# Designing a minibinder against a DUF1273 protein

The target is a DUF1273 domain-containing protein from Eubacteriales, or possibly one domain of it: MKMTEKRACCFTGHRVLPKDKENILQEKLEAMIETLIEKGVTMFNCGGARGFDTVAALTVIKLRRKHEHIRLHLEIPCLNQTKGWSDEDIHKYNFVMQNSDTMKTKLAGYETGCMHERNRALVDGSDLCIAFLTKNSGGTFYTVNYAKEKKLEIINLAELI

The starting binder has 63 residues: DLERYRIIFDVRWNALLQKAERYNELRRSGRATEEDEEELERAQREVVRAGRELRRRIEEASQ

Modelled complex:
């Protein structure tokens, strides 16, 4: 049997989200994750960054209350990732960390290339990628291109809002 | 008694940070071993376990 189920989904998106579209983005993301759960996705891989990463992680945590079998994995570029973040953003990060099922990092602090390595690890561990990409440059753009190279199914929510 | 579980999580987080700092130093000097990496991975699992326990106790307190 060659019906390999797509079991893992990663997220990649911008750190700043359009304020006038935050509600519709969250609604579309929740609906998409729900659809993927119904199709057999069980693992959700997230980078722990602000913006889209946080929205995605919080949405998975919310849906896990209804779908107790799904898992949240955090791929963290370095343990001091929150350096310079607001108290509100640090609180959200800690909440996400405390509600994760697994986490991985090898770095205590930032080193050149660690964000890139983290982004490649997210893609390498996944069968699907839900993106929020509105630019043709930057980290999200390069992560989506890497996902395309690896033949992941890619859903860009920016095209649906 | 949630404070006890918050302290345990913080202790495990700080232990992970110390292990990661040590591992990074060893890796940069070419002295890191598989045992050093396993210790780091164990510390990661301990953080996750402490977080899960804290989350469980918070849920119980909200009942």
């Amino acid at each position: 049997m060659k019906m390999t189920e797509k079991r893992a989904c990663c997220f990649t998106g911008h750190r700043v989200l359009p304020k006038d579209k935050e509600n519709i983005l969250q609604e579309k993301l929740e609906a998409m994750i729900e659809t993927l759960i119904e199709k057999g996705v069980t693992m959700f891989n997230c980078g722990g960054a602000r913006g889209f990463d946080t929205v995605a992680a919080l949405t998975v945590i919310k849906l896990r209350r209804k779908h107790e079998h799904i898992r949240l994995h955090l791929e963290i570029p370095c343990l001091n990732q929150t350096k310079g973040w607001s108290d509100e953003d640090i609180h959200k990060y800690n909440f996400v960390m405390q509600n994760s099922d697994t986490m991985k990092t090898k770095l205590a602090g930032y080193e050149t290339g660690c964000m890139h390595e983290r982004n490649r690890a997210l893609v390498d561990g996944s069968d699907l990628c839900i993106a929020f990409l509105t630019k043709n440059s930057g980290g999200t753009f390069y992560t989506v291109n890497y996902a395309k190279e690896k033949k992941l199914e890619i859903i860009n929510l920016a095209e649906l809002i | 008694d949630l404070e006890r579980y918050r302290i345990i999580f913080d202790v495990r987080w700080n232990a992970l940070l110390q292990k990661a700092e040590r591992y990074n130093e060893l890796r940069r000097s070419g002295r890191a071993t598989e045992e050093d990496e396993e210790e780091l991975e164990r510390a990661q699992r301990e953080v996750v376990r402490a977080g899960r326990e804290l989350r469980r106790r918070i849920e119980e307190a909200s009942q």

The binder lays two helices across the target's Leu79 and the stretch from Met97 to Glu111, which runs from a helix through a short strand into a loop. Binder helix 1 covers the nonpolar Leu79, Met97 and Ala108, while helix 2 follows the strand, Thr102 to Thr105, between the charges of Asp101 and Lys106. All structures and binding outcomes here are computed predictions, and none comes from an experiment.

## Trial 1: L40I

L40I is predicted to bind worse than the start. Leu40, on binder helix 2, packs against the target's Lys106, and with isoleucine the binder cannot be placed reliably. Branching next to the backbone may suit this helical position less well.

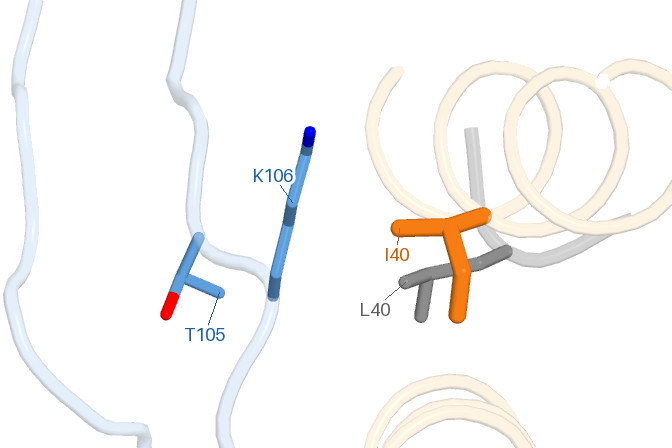
L40I beside target Thr105 and Lys106, with the old side chain gray, the new one orange and the target's residues blue. Dashes in these pictures mark polar contacts in a single prediction; the description keeps to bonds found in a majority of the models.

## Trial 2: F9H + L17I + E59Q

F9H + L17I + E59Q gives a predicted loss. The binder's His9 still rests on target Gln98, and position 59 still only grazes Arg65. Ile17, however, hardly reaches the target's Leu79 and Ala108, where leucine packed, and binder Leu16 loses target Met103. Looser packing is a plausible cause, though no change is isolated.

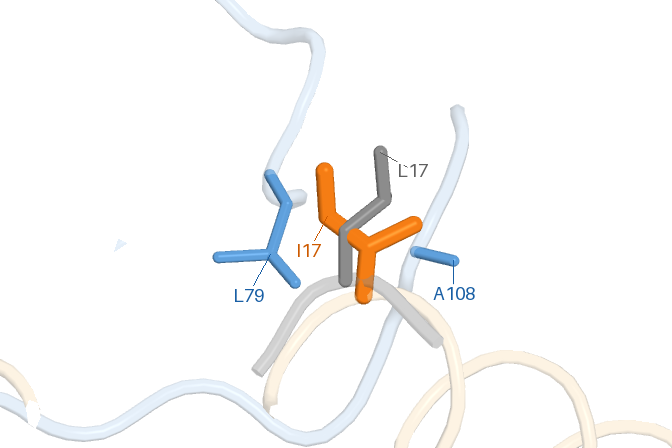
L17I with target Leu79 and Ala108.

## Trial 3: E59Q

With E59Q alone, predicted affinity is lower. Glu59, near the end of helix 2, only brushes the target's Arg65, yet the variant has no dependable pose. So faint a contact explains little, although longer-range charge attraction may matter.

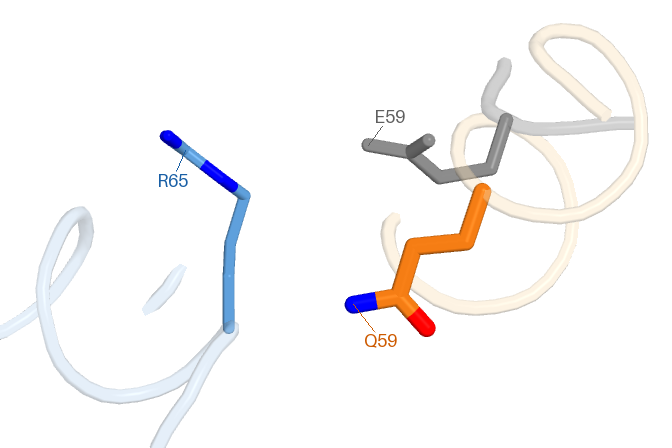
E59Q near the target's Arg65.

## Trial 4: R55Y

R55Y brings a large predicted loss. Arg55 on helix 2 lies against the target's Asn99, and the tyrosine variant has no convincing placement. A rigid, neutral ring may be a poor substitute for a flexible, charged chain on this polar surface.

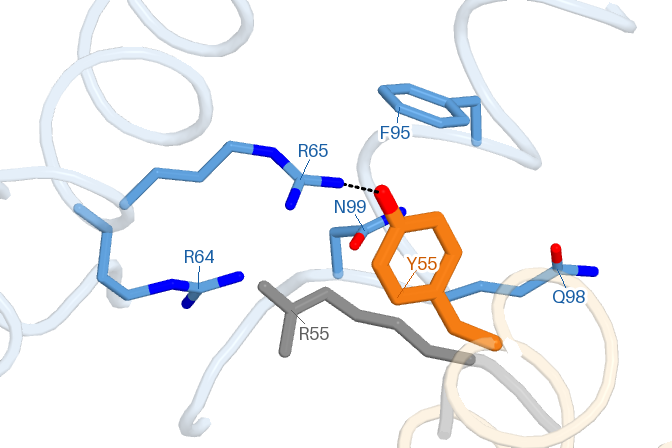
R55Y among target Arg64, Arg65, Phe95, Gln98 and Asn99.

## Trial 5: E21F + Q44S

E21F + Q44S is predicted to bind far worse, and its pose is uncertain. The binder's Glu21 rests on target Ala108, while Gln44 lies along the target's Met103 and Lys104 and hydrogen bonds to the Thr105 backbone. Serine is probably too short for that job, but the bulky phenylalanine could also be responsible.

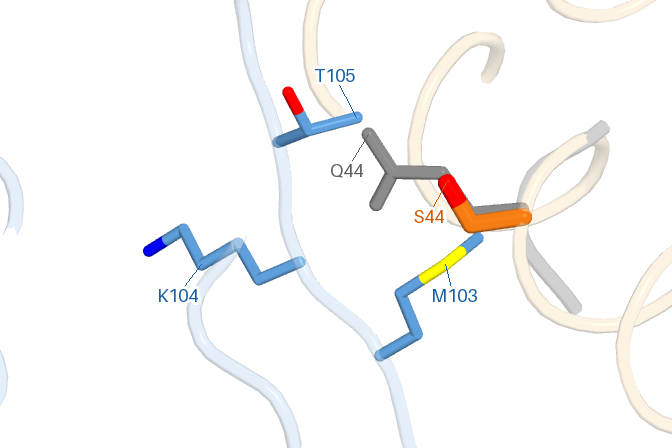
Q44S against target Met103, Lys104 and Thr105.

## Trial 6: R28E

R28E reduces predicted binding. Arg28 on helix 1 forms a salt bridge with the target's Glu111, and the change puts two negative charges together instead. Binder Tyr23 also comes off target Lys106, and binder Asn24 loses its hydrogen bonds to the Lys106 and Ala108 backbone. Repulsion seems to loosen this whole end of the helix.

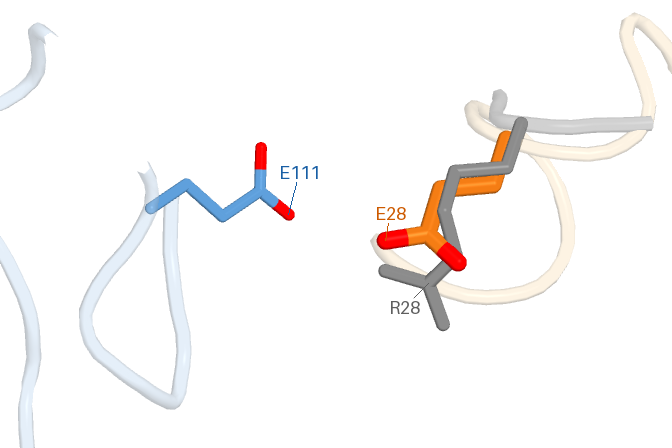
R28E facing the target's Glu111.

## Trial 7: R55K

Predicted affinity is much lower with R55K. Where arginine packed on the target's Asn99, lysine leaves the binder without a settled position. Positive charge alone is evidently insufficient, and since tyrosine also fares badly, arginine's reach or its flat, hydrogen-bonding guanidinium group may be what counts.

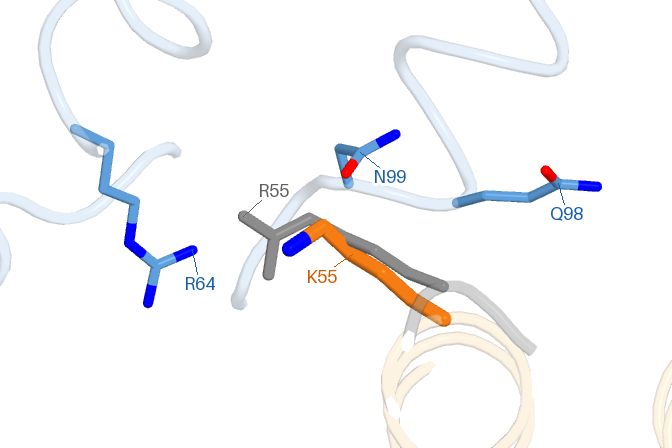
R55K with target Arg64, Gln98 and Asn99.

## Trial 8: E21I + Y23A + Q44E

E21I + Y23A + Q44E produces a large predicted loss, so the start remains the best design so far. The changes affect the binder's contacts with target Ala108, Lys106 and the strand, respectively. Alanine removes an aromatic packing surface, but without a trustworthy pose or separate tests the blame cannot be assigned.

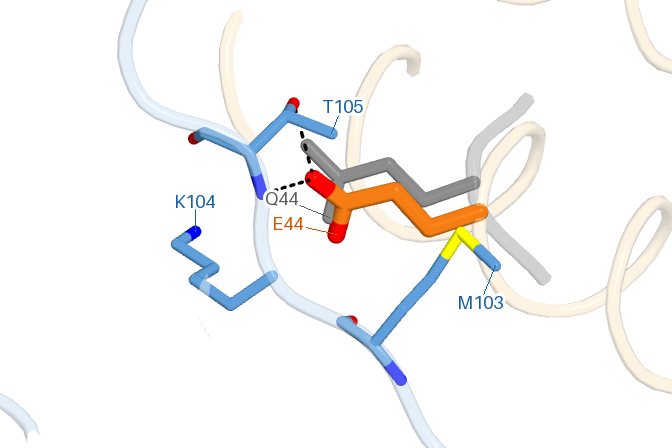
Q44E, one of the three changes, beside target Met103, Lys104 and Thr105.

## Trial 9: Q44E

Q44E by itself is predicted to bind better and is carried forward. Glutamate keeps glutamine's shape, its packing on target Met103 and Lys104, and its hydrogen bond to the Thr105 backbone. A turn away, binder Glu41 gains a salt bridge with Lys104, suggesting that a more acidic patch holds this lysine better. The loss in trial 8 therefore seems to involve E21I, Y23A or both.

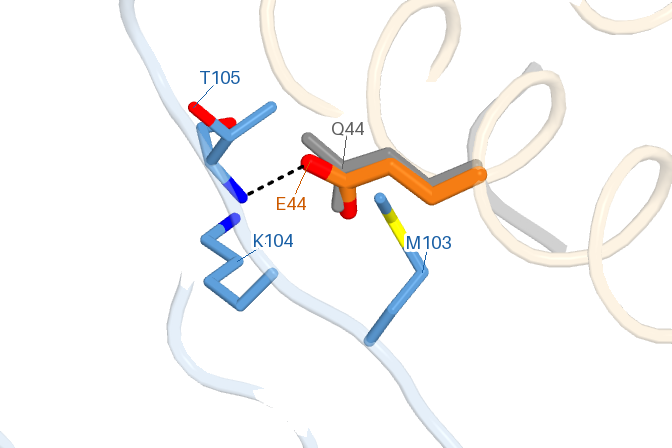
Q44E alone beside target Met103, Lys104 and Thr105.

## Trial 10: W13D + E37Y

W13D + E37Y is predicted to bind far worse than the Q44E design, with no clear docking arrangement. Trp13 on helix 1 covers the target's Leu79 and Met97, whereas Glu37 on helix 2 now only skims Lys104 and Lys106. A small charged group on a hydrophobic patch is the likelier problem, though the changes are not separated.

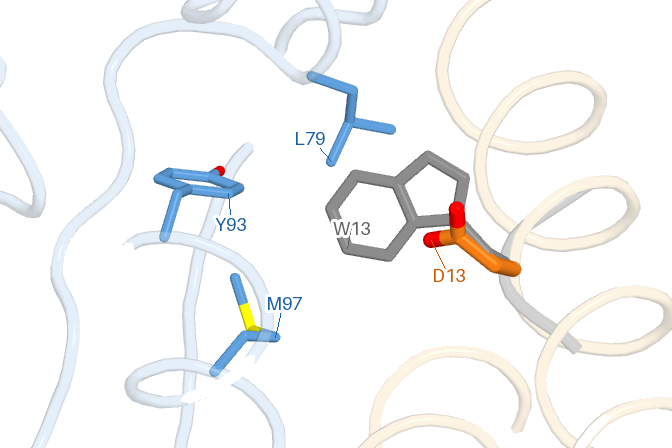
W13D laid onto the earlier design's pose, with target Leu79, Tyr93 and Met97.

## Trial 11: W13Y

W13Y leaves predicted binding essentially unchanged and is not kept. Tyrosine gives up tryptophan's contact with target Met97, packs on Leu79 and Tyr93, and hydrogen bonds to both Tyr93 and the Leu79 backbone. Binder Phe9 picks up Met97, but binder Leu17 loses Ala108, so the gains and losses may cancel.

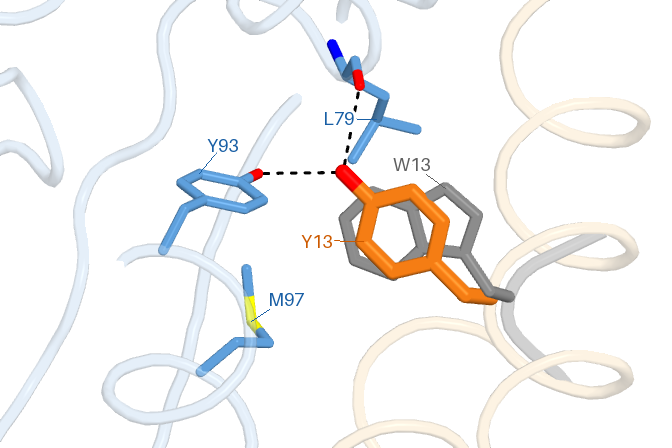
W13Y with target Leu79, Tyr93 and Met97.

## Trial 12: L17F + S62A

L17F + S62A yields a predicted gain, and both join Q44E in the best design so far. Phe17 on helix 1 meets the same target residues as leucine, Leu79 and Ala108, and its ring may cover them more fully. Binder position 62 has no consistent target contact either way, but alanine could stabilize the helix, so the credit may be shared.

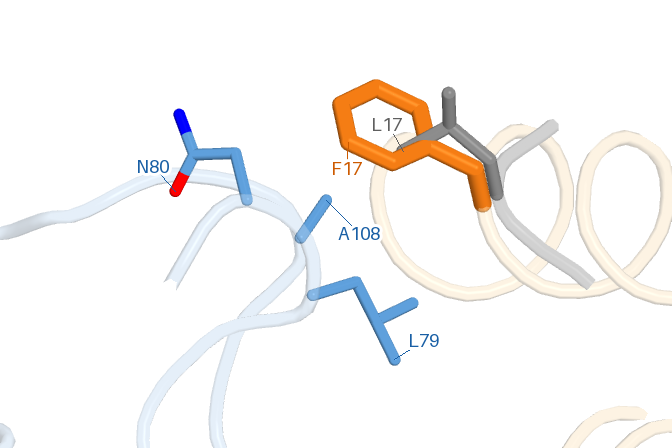
L17F next to target Leu79, Asn80 and Ala108.

## Trial 13: L16F + G51S

L16F + G51S sharply reduces predicted binding and leaves the pose unresolved. The binder's Leu16 sits against target Leu79 and Met103, and Gly51 on helix 2 just reaches target Gln98. Both changes add bulk, perhaps where there is no room.

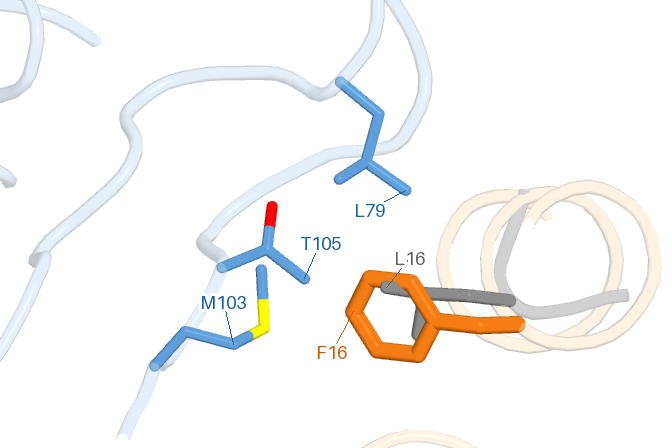
L16F overlaid on the earlier design's pose, with target Leu79, Met103 and Thr105.

## Trial 14: R28N + E44Q + G51N

For R28N + E44Q + G51N, predicted affinity is far lower, and no reliable complex emerges. The binder gives up the charge that pairs with target Glu111, reverses the favorable change at the strand, and adds a side chain near target Gln98. Any of these could contribute.

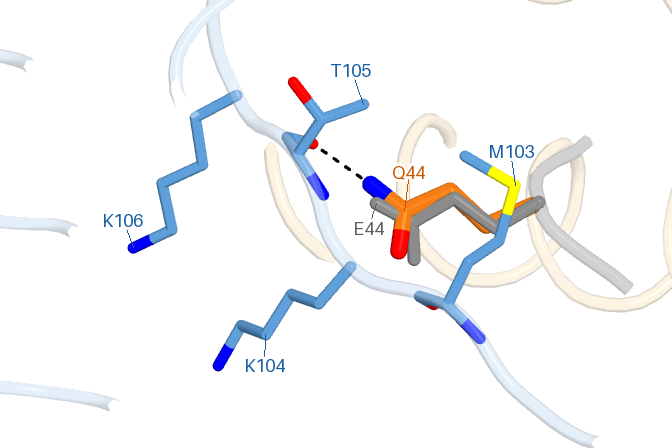
E44Q along target Met103, Lys104, Thr105 and Lys106.

## Trial 15: R12A + W13Y + E41D

R12A + W13Y + E41D improves predicted binding, and all three are kept. Binder Tyr13 again hydrogen bonds to the target's Tyr93 and Leu79 backbone, Asp41 preserves the salt bridge to target Lys104, and position 12 makes no lasting contact before or after. Elsewhere, binder Phe9 and Val47 gain packing on target Met97, and binder Arg52 forms a backbone-to-backbone hydrogen bond with Gln98. Since W13Y alone was neutral in trial 11, the gain probably depends on its companions or on the Phe17 now beside it.

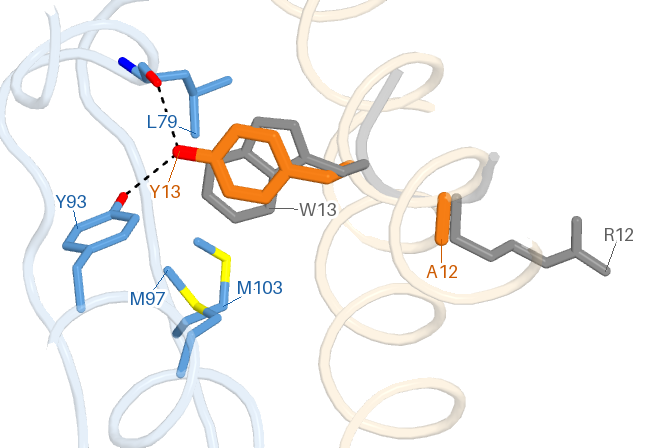
W13Y and R12A with target Leu79, Tyr93, Met97 and Met103.

## Trial 16: R28Y + E44Y + V47F

R28Y + E44Y + V47F is predicted to bind much worse than the best design so far. In that design, binder Arg28 pairs with target Glu111, Glu44 has its own salt bridge with target Lys104, and Val47 rests on target Met97. The aromatic replacements remove both charges and may crowd the interface, although the variant's placement is too uncertain to tell.

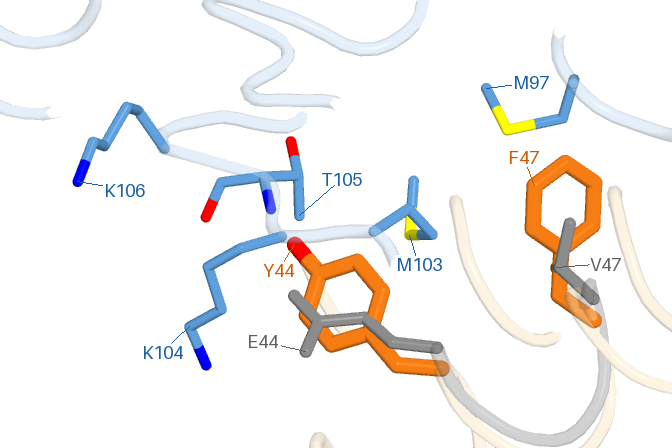
E44Y and V47F superimposed on the earlier design's pose, with target Met97 and Met103 to Lys106.

## Trial 17: L16E + D41G

L16E + D41G gives a large predicted loss and no well-defined pose. Glutamate brings a charge to where binder Leu16 met the target's nonpolar Leu79 and Met103. Glycine removes the partner of target Lys104 and tends to weaken helices. Either could account for the result.

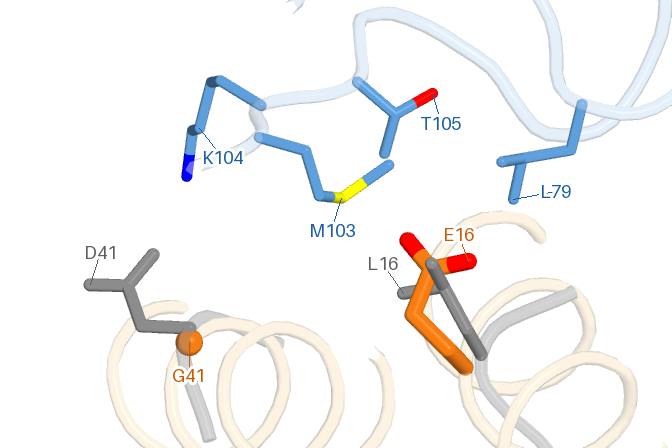
L16E and D41G laid onto the earlier design's pose, with target Leu79, Met103, Lys104 and Thr105.

## The final design: R12A + W13Y + L17F + E41D + Q44E + S62A

The best design overall comes from trial 15: DLERYRIIFDVAYNALFQKAERYNELRRSGRATEEDEEELDRAEREVVRAGRELRRRIEEAAQ

It is predicted to bind far better than the start, and its interface is modelled with confidence.

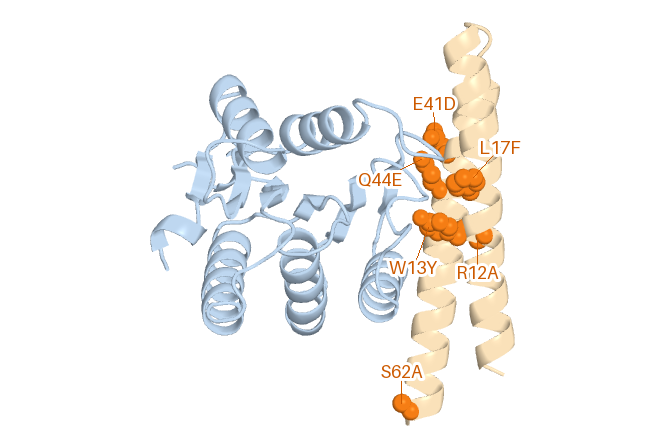
The final complex, with the target pale blue, the binder pale orange and side chains that differ from the start as orange spheres.

## What this target wants from a binder

On helix 1, the predictions favor a hydrophobic face over the target's Leu79, Met97, Met103 and Ala108. The binder supplies Phe9, Leu16, Phe17, Ala20 and an aromatic residue at 13, where tyrosine adds hydrogen bonds. Further along, Asn24 holds the backbone of the target's loop, and Arg28 complements its Glu111.

On helix 2, they favor acidic residues at 41 and 44 around the target's Lys104, with Glu44 also reaching the Thr105 backbone. Leucine is preferred to isoleucine at 40, and valines at 47 and 48 provide compact packing. Binder Arg52 and Glu59 pair with target Asp101 and Arg65, respectively, although Arg52 also lies near the like charge of target Arg64. Position 55 favors arginine, which in the final model packs on the target's Phe95, Gln98 and Asn99 and hydrogen bonds to Gln98.

Single changes argue against reversing the charge at 28, neutralizing 59, or replacing Arg55, even with lysine. Less certainly, because they come only in combinations, the predictions also disfavor acids at 13 or 16, much smaller or larger side chains at 44, and extra bulk at 16, 47 or 51.